# Reshaping a minibinder against a bacterial phosphoesterase domain

The surface this binder covers is formed by short helices and their neighboring loops, and it mixes aromatic, small polar and charged side chains. It belongs to a bacterial calcineurin-like phosphoesterase domain-containing protein. The binder, 75 residues long, lays two helices across it.

Target sequence: MKILAIADEESKSLWEFYDRSKLEDVELIISCGDLDPHYLSFLTTLSSVPVLYVHGNHDGKYDRVPPDGCICIEDQIYVHNGIRILGLGGSMRYNAGKHQYTEWQMKQRVAKLRFQIFRKRGFDILVTHAPAYQLNDGRDLTHQGFQVFRNLIEKYKPKYFLHGHVHLSYGGNHKRYDKYQNTHIINAFEKCMFEFEAENPKDSLSGF

Starting binder: SLLRELRRQRRKLLLFLSRAIEQFARLLRRIERAGGGGISEEDREEVADYIRYIRPFIRAYIAVDAEYRRELRRS

Folding the sequences together gives this model.
């Protein structure tokens, strides 16, 4: 399954020019937040594939202008073709703004998902806005990752962890691709195309 | 088929543009009703936002409509 991950900065090549070939063979689009909601709506006009999203810390506008034709996956495990996708948006709190959480608030949020995660027998993709603690995160409070996201990765071992928030455009030491244990980590800044293993997800889960 | 996909895209773009124009018209009427104090910073930002996002949708509609009409003549 070919997946397009996006975050933080709209791609001019996708938004300013009509070109269907750029989304050829894409089967799913996942937004990790901090994107103009009209940009997400625009992508639904280029392709008939699902557009899933979580919120970034700058996405207060989404309450007034939700992205038309897109699916919010906050606080749920969304299943697409047998692939289990857990959504947890927001950043570490640095002011009174929306979509910002203390570590404690994020832990409570994850605790409320315990039954859903148990029923789904885990998840295959973790989708967040903020990074996980010390997994390609920033040193400042605003860009510090959540410890509870690292704990989720360690416990449930998803194949992929997709995040944004840490921008790659400024020549820092941050990586688009990383790996922690057996989990592939992708910073979705602007756009990133990747292939999810296309085996039957039911057969993969039956290995219990 | 290509023709079916172009028809779907053309329809979605037109519906989006229709709603965006209606929303913008409502914004302009709100500004007019506020009277002679000038536009607020919030209203100015909404106008600028509309201009930024509407242009890609207009360009896409024109391109899709032209391609759709070409494919229709081939069929």
């Amino acid at each position: 399954m070919k997946i397009l991950a996006i975050a933080d900065e709209e791609s001019k090549s996708l938004w300013e020019f009509y070109d269907r070939s750029k989304l050829e063979d894409v089967e799913l689009i996942i937004s990790c937040g901090d994107l103009d909601p009209h940009y997400l709506s625009f992508l639904t006009t280029l392709s008939s594939v699902p557009v899933l999203y979580v919120h970034g810390n700058h996405d207060g506008k989404y309450d007034r202008v939700p992205p038309d034709g897109c699916i919010c996956i906050e606080d749920q495990i969304y299943v697409h073709n047998g692939i289990r996708i857990l959504g947890l948006g927001g950043s570490m709190r640095y002011n009174a703004g929306k979509h910002q959480y203390t570590e404690w608030q994020m832990k409570q949020r994850v605790a409320k998902l315990r039954f859903q995660i148990f029923r789904k027998r885990g998840f295959d993709i973790l989708v967040t806005h903020a990074p996980a603690y010390q997994l390609n995160d920033g040193r400042d409070l605003t860009h510090q990752g959540f410890q509870v996201f690292r704990n989720l990765i360690e416990k449930y071992k998803p194949k992929y962890f997709l995040h944004g928030h840490v921008h790659l455009s400024y020549g820092g030491n941050h990586k688009r691709y990383d790996k922690y244990q057996n989990t592939h980590i992708i910073n979705a800044f602007e756009k990133c195309m990747f292939e999810f293993e296309a085996e039957n997800p039911k057969d993969s889960l039956s290995g219990f | 088929s290509l023709l079916r996909e172009l028809r779907r895209q053309r329809r979605k773009l037109l519906l989006f543009l229709s709603r965006a124009i209606e929303q913008f018209a409502r914004l302009l009427r709100r500004i007019e009703r506020a009277g002679g104090g000038g536009i607020s910073e919030e209203d100015r930002e909404e106008v600028a936002d509309y201009i930024r996002y509407i242009r890609p949708f207009i360009r896409a509609y024109i391109a899709v409509d032209a391609e759709y009409r070409r494919e229709l003549r081939r069929s």

All structures and outcomes here are computed predictions, not measurements. Each mutant is made from, and compared with, the reference: the best design so far.

## Q9D/K12V/L13K/Y53W

On the binder's first helix, Q9 hydrogen-bonds to target Y18 and the L46 backbone, K12 hydrogen-bonds to target T44, and L13 rests on target T45. On the second helix, Y53 lies against target W15 and H38.

With these substitutions, the predicted hold on the target loosens greatly. The mutant cannot be placed reliably, so no single substitution can be blamed. The starting binder remains the reference.

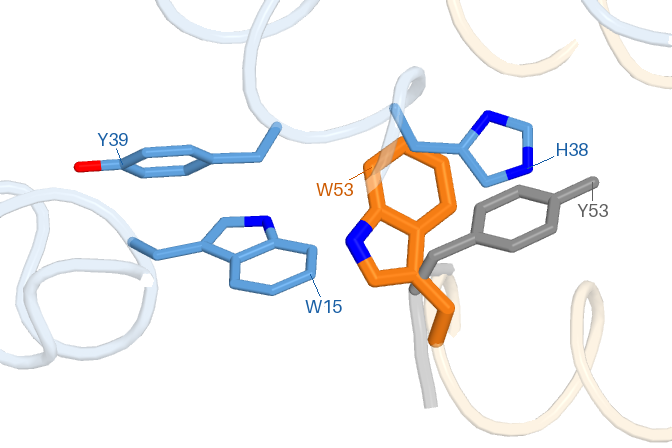
Y53W beside target W15, H38 and Y39, with the old side chain gray, the new one orange and target residues blue. Dashes in these pictures mark polar contacts in a single prediction; some don't hold up in repeat predictions, and the text doesn't count them.

## K12L/F16Y/R19K/Y53A

Besides K12 and Y53, this mutant alters binder F16, which lies against target H38, and R19, which forms a salt bridge with target D68.

The expectation is that these substitutions strengthen binding greatly, and all four pass into the new reference. Binder Y16 lies across target S41, T45 and D68, K19 keeps the salt bridge, and L12 only grazes target T44 and T45. Binder A53 still touches target W15 and H38. Elsewhere, binder R8 gains a hydrogen bond to the target T45 backbone, Q9 gains one to target R20, and L13 reaches target F42. Less bulk at 53 may let the helices settle differently, but the credit belongs to the set.

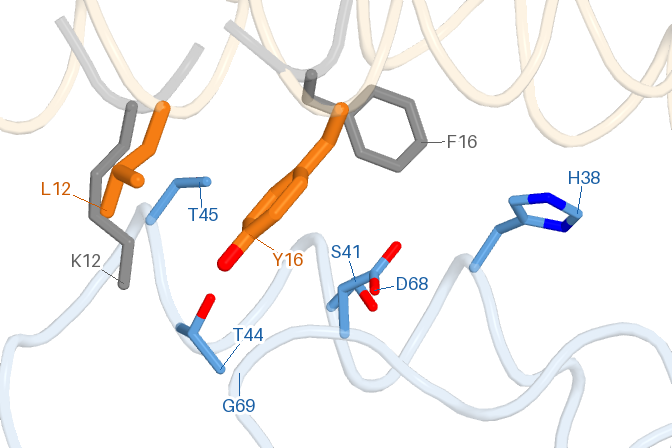
F16Y and K12L near target H38, S41, T44, T45 and D68.

## L12F/Y16E/Y50T/V64L

Binder L12 grazes target T44 and T45, and Y16 covers target S41, T45 and D68. On the second helix, Y50 meets target H38 and V64 meets target Y18.

Edited this way, the binder is predicted to bind far less strongly. Binder F12 takes over the patch that Y16 covered, while E16 puts a negative charge beside target D68. Binder T50 has no lasting contact, L64 only brushes target Y18, and R8 loses its hydrogen bonds. Charge repulsion is one plausible cause among several.

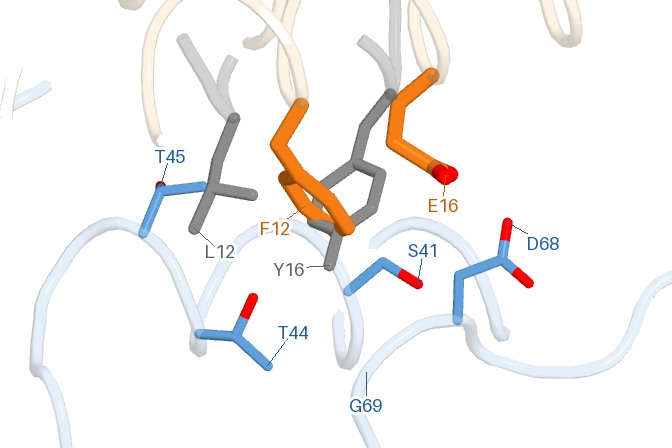
Y16E and L12F near target S41, T44, T45 and D68.

## A20S

Binder A20, on the first helix, makes only glancing contact with target H38.

With A20S, the modelled grip loosens sharply. The serine finds no steady partner, binder L13 leaves target F42, and binder Y16 leaves target S41. The local contact hardly explains so large an effect; serine's weaker preference for helices may contribute.

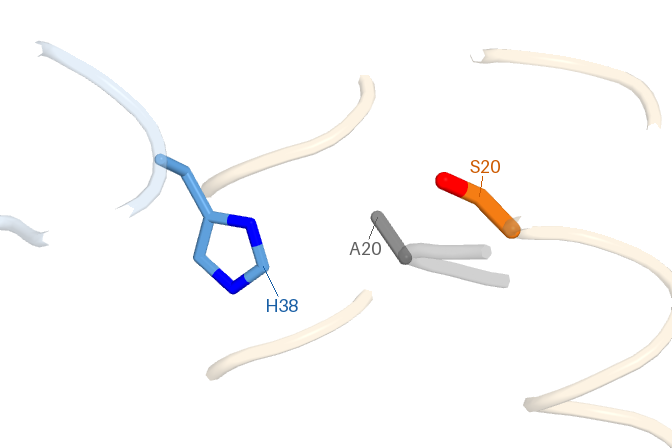
A20S beside target H38.

## L13I/D49F/R52K/F57K

Binder L13 sits among target Y18, F42 and T45, and F57 lies against target H38 and F42. Binder D49 skims target D36, while R52 pairs with target E10 and leans on W15.

These substitutions are expected to weaken binding greatly. Binder F49 gains a broad footing around target H38, and K52 keeps the arginine's partners. However, I13 retains only target T45, and K57 scarcely reaches the rings its predecessor covered. Poorer nonpolar packing around target F42 probably outweighs the gains.

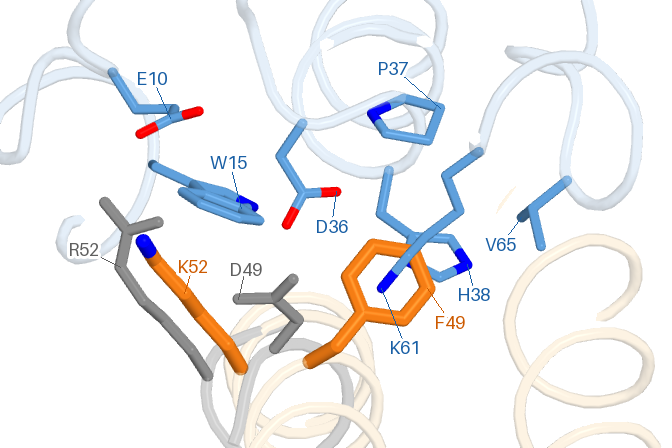
D49F and R52K near target E10, W15, D36, H38 and K61.

## V64F

Binder V64, toward the end of the second helix, rests on target Y18.

Given V64F, the binder is predicted to bind less strongly. The phenylalanine lies against target R20 instead, and binder R8 loses its hydrogen bond to the target T45 backbone. Leucine also made poor contact with target Y18, suggesting that this spot suits a compact side chain.

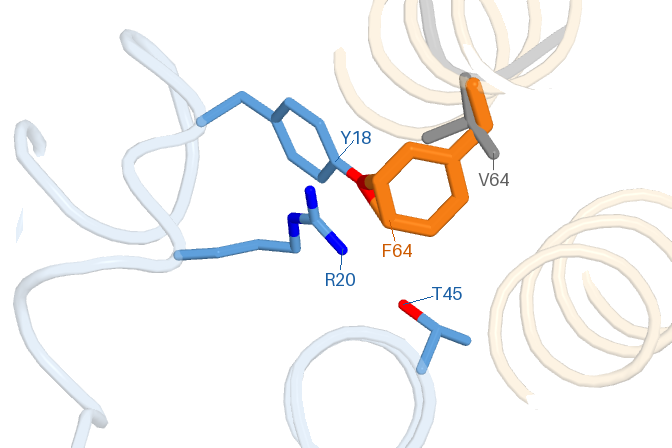
V64F near target Y18, R20 and T45.

## A53N

Binder A53 sits against the rings of target W15 and H38.

With A53N, the computed hold slackens greatly. Asparagine touches the same rings but gains no hydrogen bond, and on the other helix binder L13 loses target F42 and Y16 loses target T45. A larger, polar group here probably disturbs the seating of both helices.

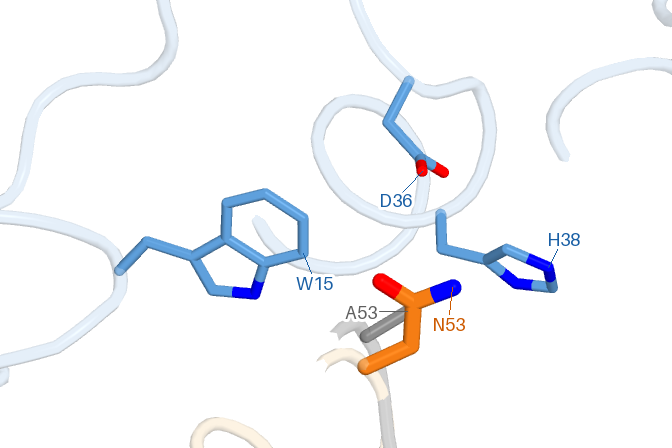
A53N near target W15, D36 and H38.

## Q9V

Binder Q9 hydrogen-bonds to target R20 and to the backbone of target T45.

The prediction is that Q9V weakens binding severely. Valine merely brushes target L46, and neighboring binder R8 loses its bonds to the target T44 and T45 backbone. Glutamine's long side chain can both donate and accept hydrogen bonds, which likely anchors this end of the helix.

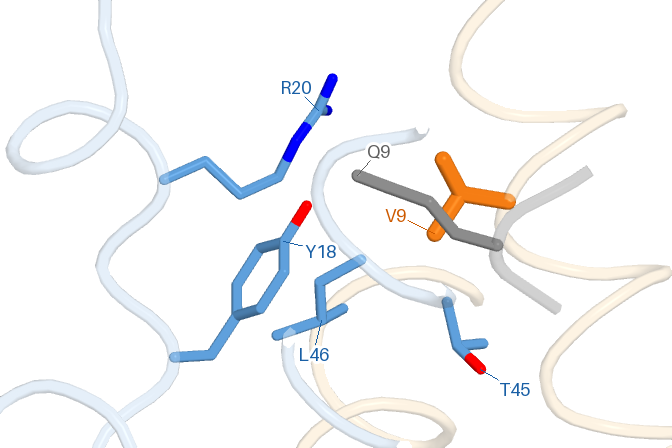
Q9V near target Y18, R20, T45 and L46.

## Y50F

Binder Y50 lies against target H38.

With its hydroxyl removed by Y50F, the binder is expected to bind much less strongly. The ring loses steady contact, binder R52 loses its salt bridge to target E10, and binder A53 leaves target W15. The hydroxyl may help position the ring, although it has no modelled hydrogen bond to the target that would explain this.

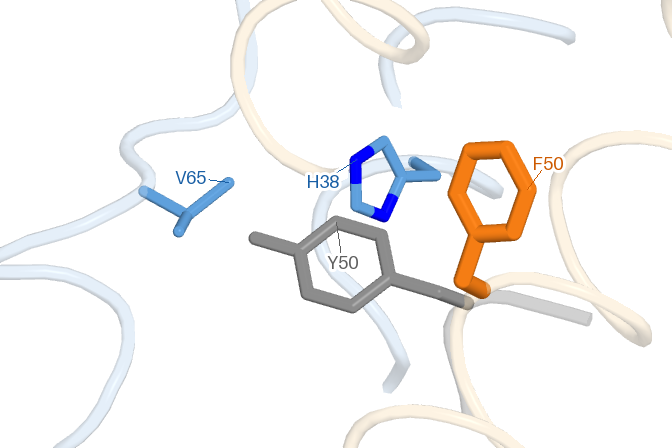
Y50F near target H38 and V65.

## L13Q/E42Y/E46Y/A60W

Binder L13 and A60 both touch target Y18 and F42. Binder E46 forms a salt bridge with target R64, and binder E42 has no regular partner.

With these substitutions, the predicted hold becomes far looser, and no dependable binding arrangement emerges. A polar group at 13 and a bulky ring at 60 could each disrupt the same aromatic patch, but their effects cannot be separated.

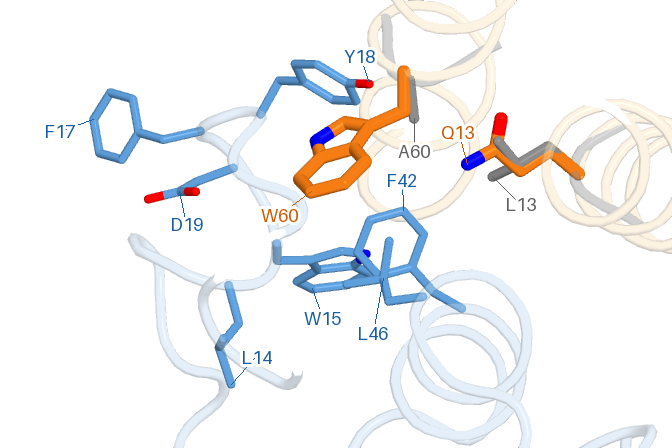
A60W and L13Q near target W15, Y18, F42 and L46.

## Y16F/A20G/Q23K/E42Y

Binder Y16 covers target S41, T45 and D68, and A20 grazes target H38. Binder Q23 hydrogen-bonds to target H38 and touches V65, while binder E42 has no steady contact.

This combination is expected to weaken binding greatly. Binder F16 keeps target T45 and D68 but not S41, and none of the other new residues engages the target consistently. Binder Y50 and R52 also lose their contacts. The missing bond to target H38 and glycine's flexibility may both contribute.

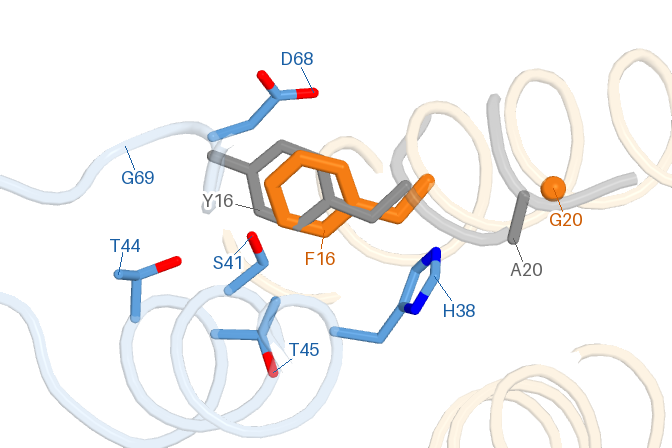
Y16F and A20G near target H38, S41, T45 and D68.

## Q9R/L13F/K19N/P56W

Binder Q9 bonds to target R20 and T45, L13 nestles by target Y18 and F42, K19 pairs with target D68, and P56 touches target W15 and F42.

So edited, the binder is predicted to bind far more weakly, and its position on the target is uncertain. Arginine at 9 could repel target R20, and the added rings could crowd target F42, but neither idea is tested alone.

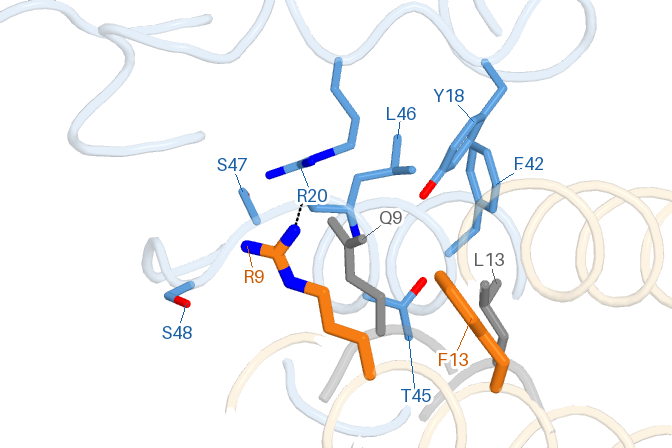
Q9R and L13F near target Y18, R20, F42 and T45.

## P56L

Binder P56 lies within the second helix, against target W15 and F42.

With P56L, the predicted hold tightens, and this mutant becomes the reference. Leucine rests on target W15 and E16. Binder Y16 gains a hydrogen bond to target T44 and R52 a salt bridge to target D36, although A60 leaves target F42 and R30 approaches the like-charged target R64. Leucine probably helps by restoring the backbone hydrogen bond that proline cannot donate, while still covering the tryptophan.

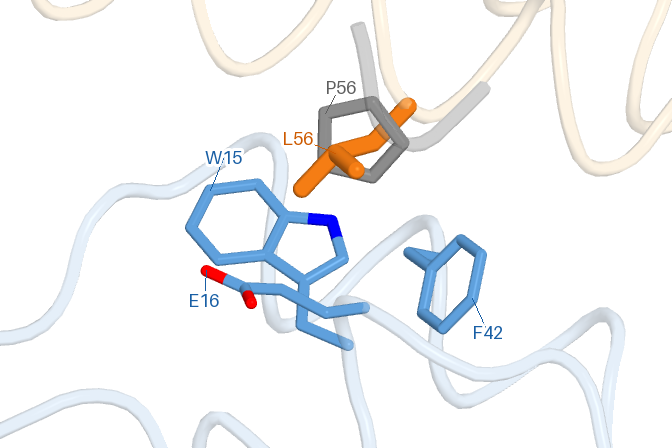
P56L near target W15, E16 and F42.

## R52N

Binder R52 forms salt bridges with target E10 and D36 and leans on W15.

The expectation is that R52N leaves binding about the same, so the reference is kept. Asparagine only skims target W15 and E16, but binder R55 and R59 now form salt bridges with target E16. These may compensate, or exposed charge pairs here may simply be worth little.

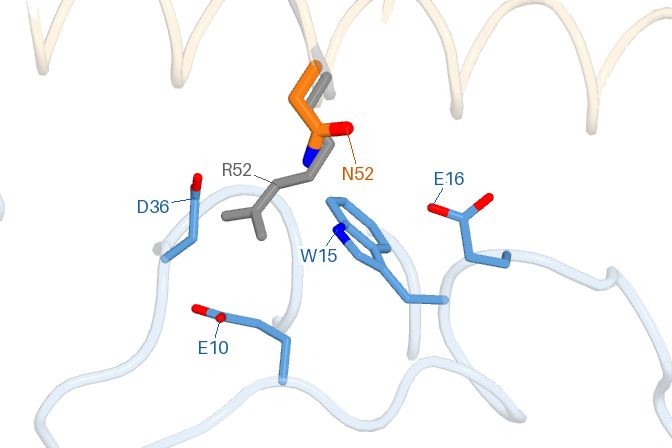
R52N near target E10, W15, E16 and D36.

## L2Q/R8Y/Q9E/A20L

Binder L2 grazes target R20, and A20 grazes target H38. Binder R8 hydrogen-bonds to the target T44 and T45 backbone, and Q9 to target R20 and the T45 backbone.

Carrying these substitutions, the binder is predicted to bind much less strongly. Binder E9 pairs with target R20 and bonds to Y18, and L20 presses on target H38. Yet Q2 and Y8 find no lasting contact, and binder Q23 loses target H38 and V65. The lost backbone bonds are a likely cost, though not an isolated one.

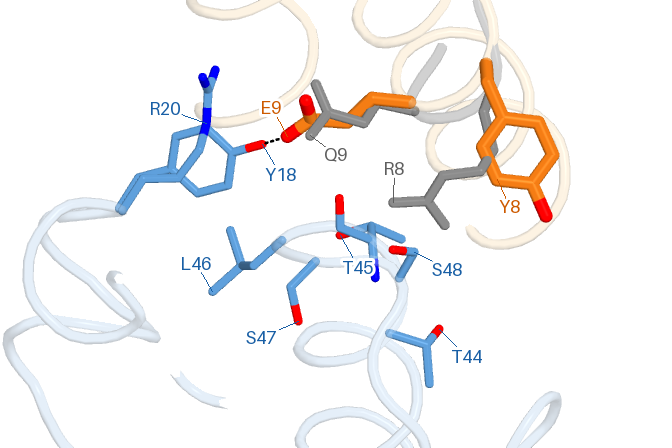
Q9E and R8Y near target Y18, R20, T44 and T45.

## A60M

Binder A60 rests on target Y18.

With A60M, the modelled grip loosens. Methionine reaches target W15, Y39 and F42, but the whole binder shifts: R8 loses target T44 and S48, and L13 loses target Y18. The longer side chain seems to fit only at the expense of the first helix's contacts.

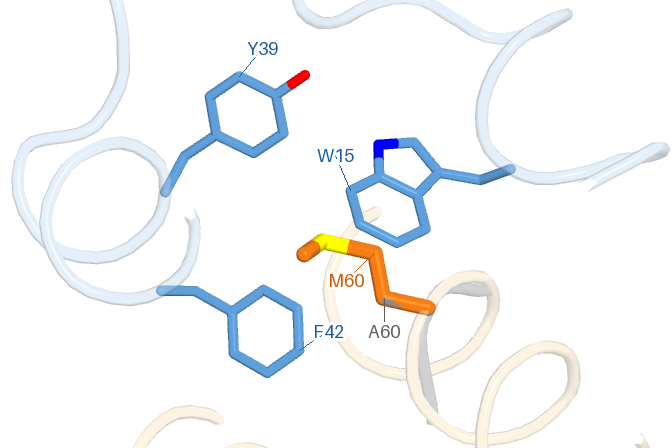
A60M near target W15, Y39 and F42, with the old binder laid onto the new pose.

## L13Y

Binder L13 fits among target Y18, F42 and T45.

L13Y is expected to weaken binding drastically, and the mutant has no trustworthy placement. Tyrosine is probably too large and polar for this niche. Isoleucine, lysine, glutamine and phenylalanine here also appear only in much poorer mutants, though always with other substitutions.

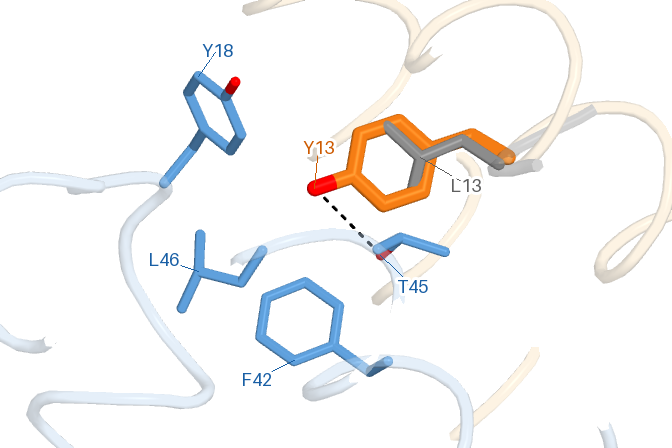
L13Y near target Y18, F42, T45 and L46.

## Y16K

Binder Y16 covers target S41, T45 and D68 and hydrogen-bonds to target T44.

Given Y16K, the binder is predicted to bind less strongly. Lysine hydrogen-bonds to target S41, T44 and the D68 backbone and forms a salt bridge with D68, while binder Q23 loses target V65. These polar contacts may not repay the cost of stripping water from a charge and giving up a broad, rigid ring.

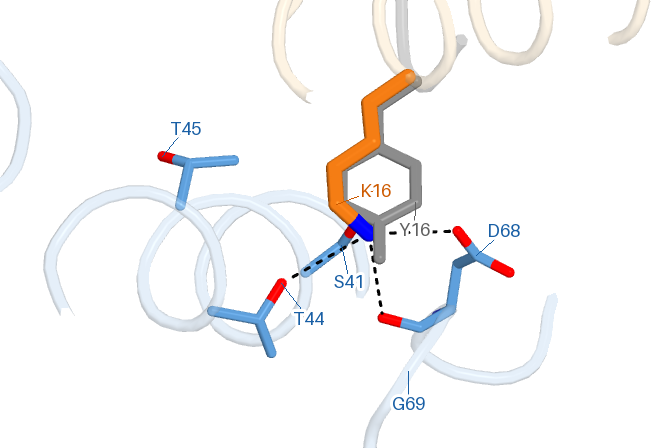
Y16K near target S41, T44, T45 and D68.

## The resulting binder

The best design carries K12L/F16Y/R19K/Y53A/P56L. It is predicted to bind far more strongly than the starting binder, with a confidently modelled interface.

Final binder: SLLRELRRQRRLLLLYLSKAIEQFARLLRRIERAGGGGISEEDREEVADYIRAIRLFIRAYIAVDAEYRRELRRS

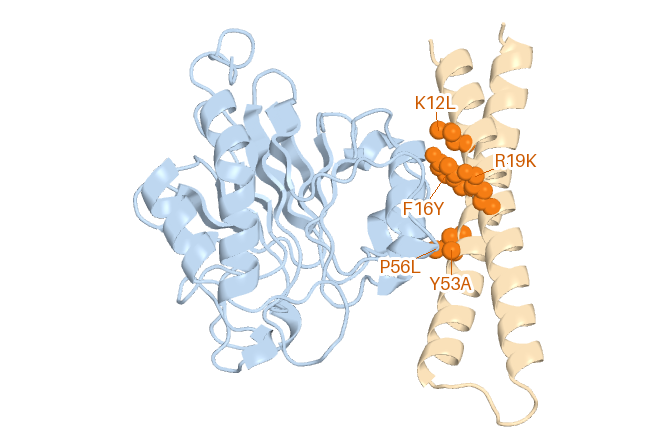
The final complex, with the target pale blue, the binder pale orange and side chains that differ from the start as orange spheres.

## What the target asks of a binder

On the binder's first helix, the predictions favor glutamine at 9 to bridge target R20 and the T45 backbone, with R8 bonding to the target backbone alongside. They favor leucine at 13 against target Y18 and F42, tyrosine at 16 over target S41, T44 and T45, and alanine at 20. Binder K19 supplies a positive partner for target D68.

On the second helix, they favor tyrosine at 50 by target H38 and leucine over proline at 56 by target W15, with F57 retained against target H38 and F42. Compact nonpolar residues suit the close approaches: alanine at 53 and 60, and valine at 64. The salt bridges of binder R52 appear dispensable.

The predictions argue against added bulk at binder positions 13, 60 and 64, polar replacements for the alanines at 20 and 53, and charge at 16. Extra contacts at one position are no guarantee of better predicted binding, especially when contacts elsewhere are lost.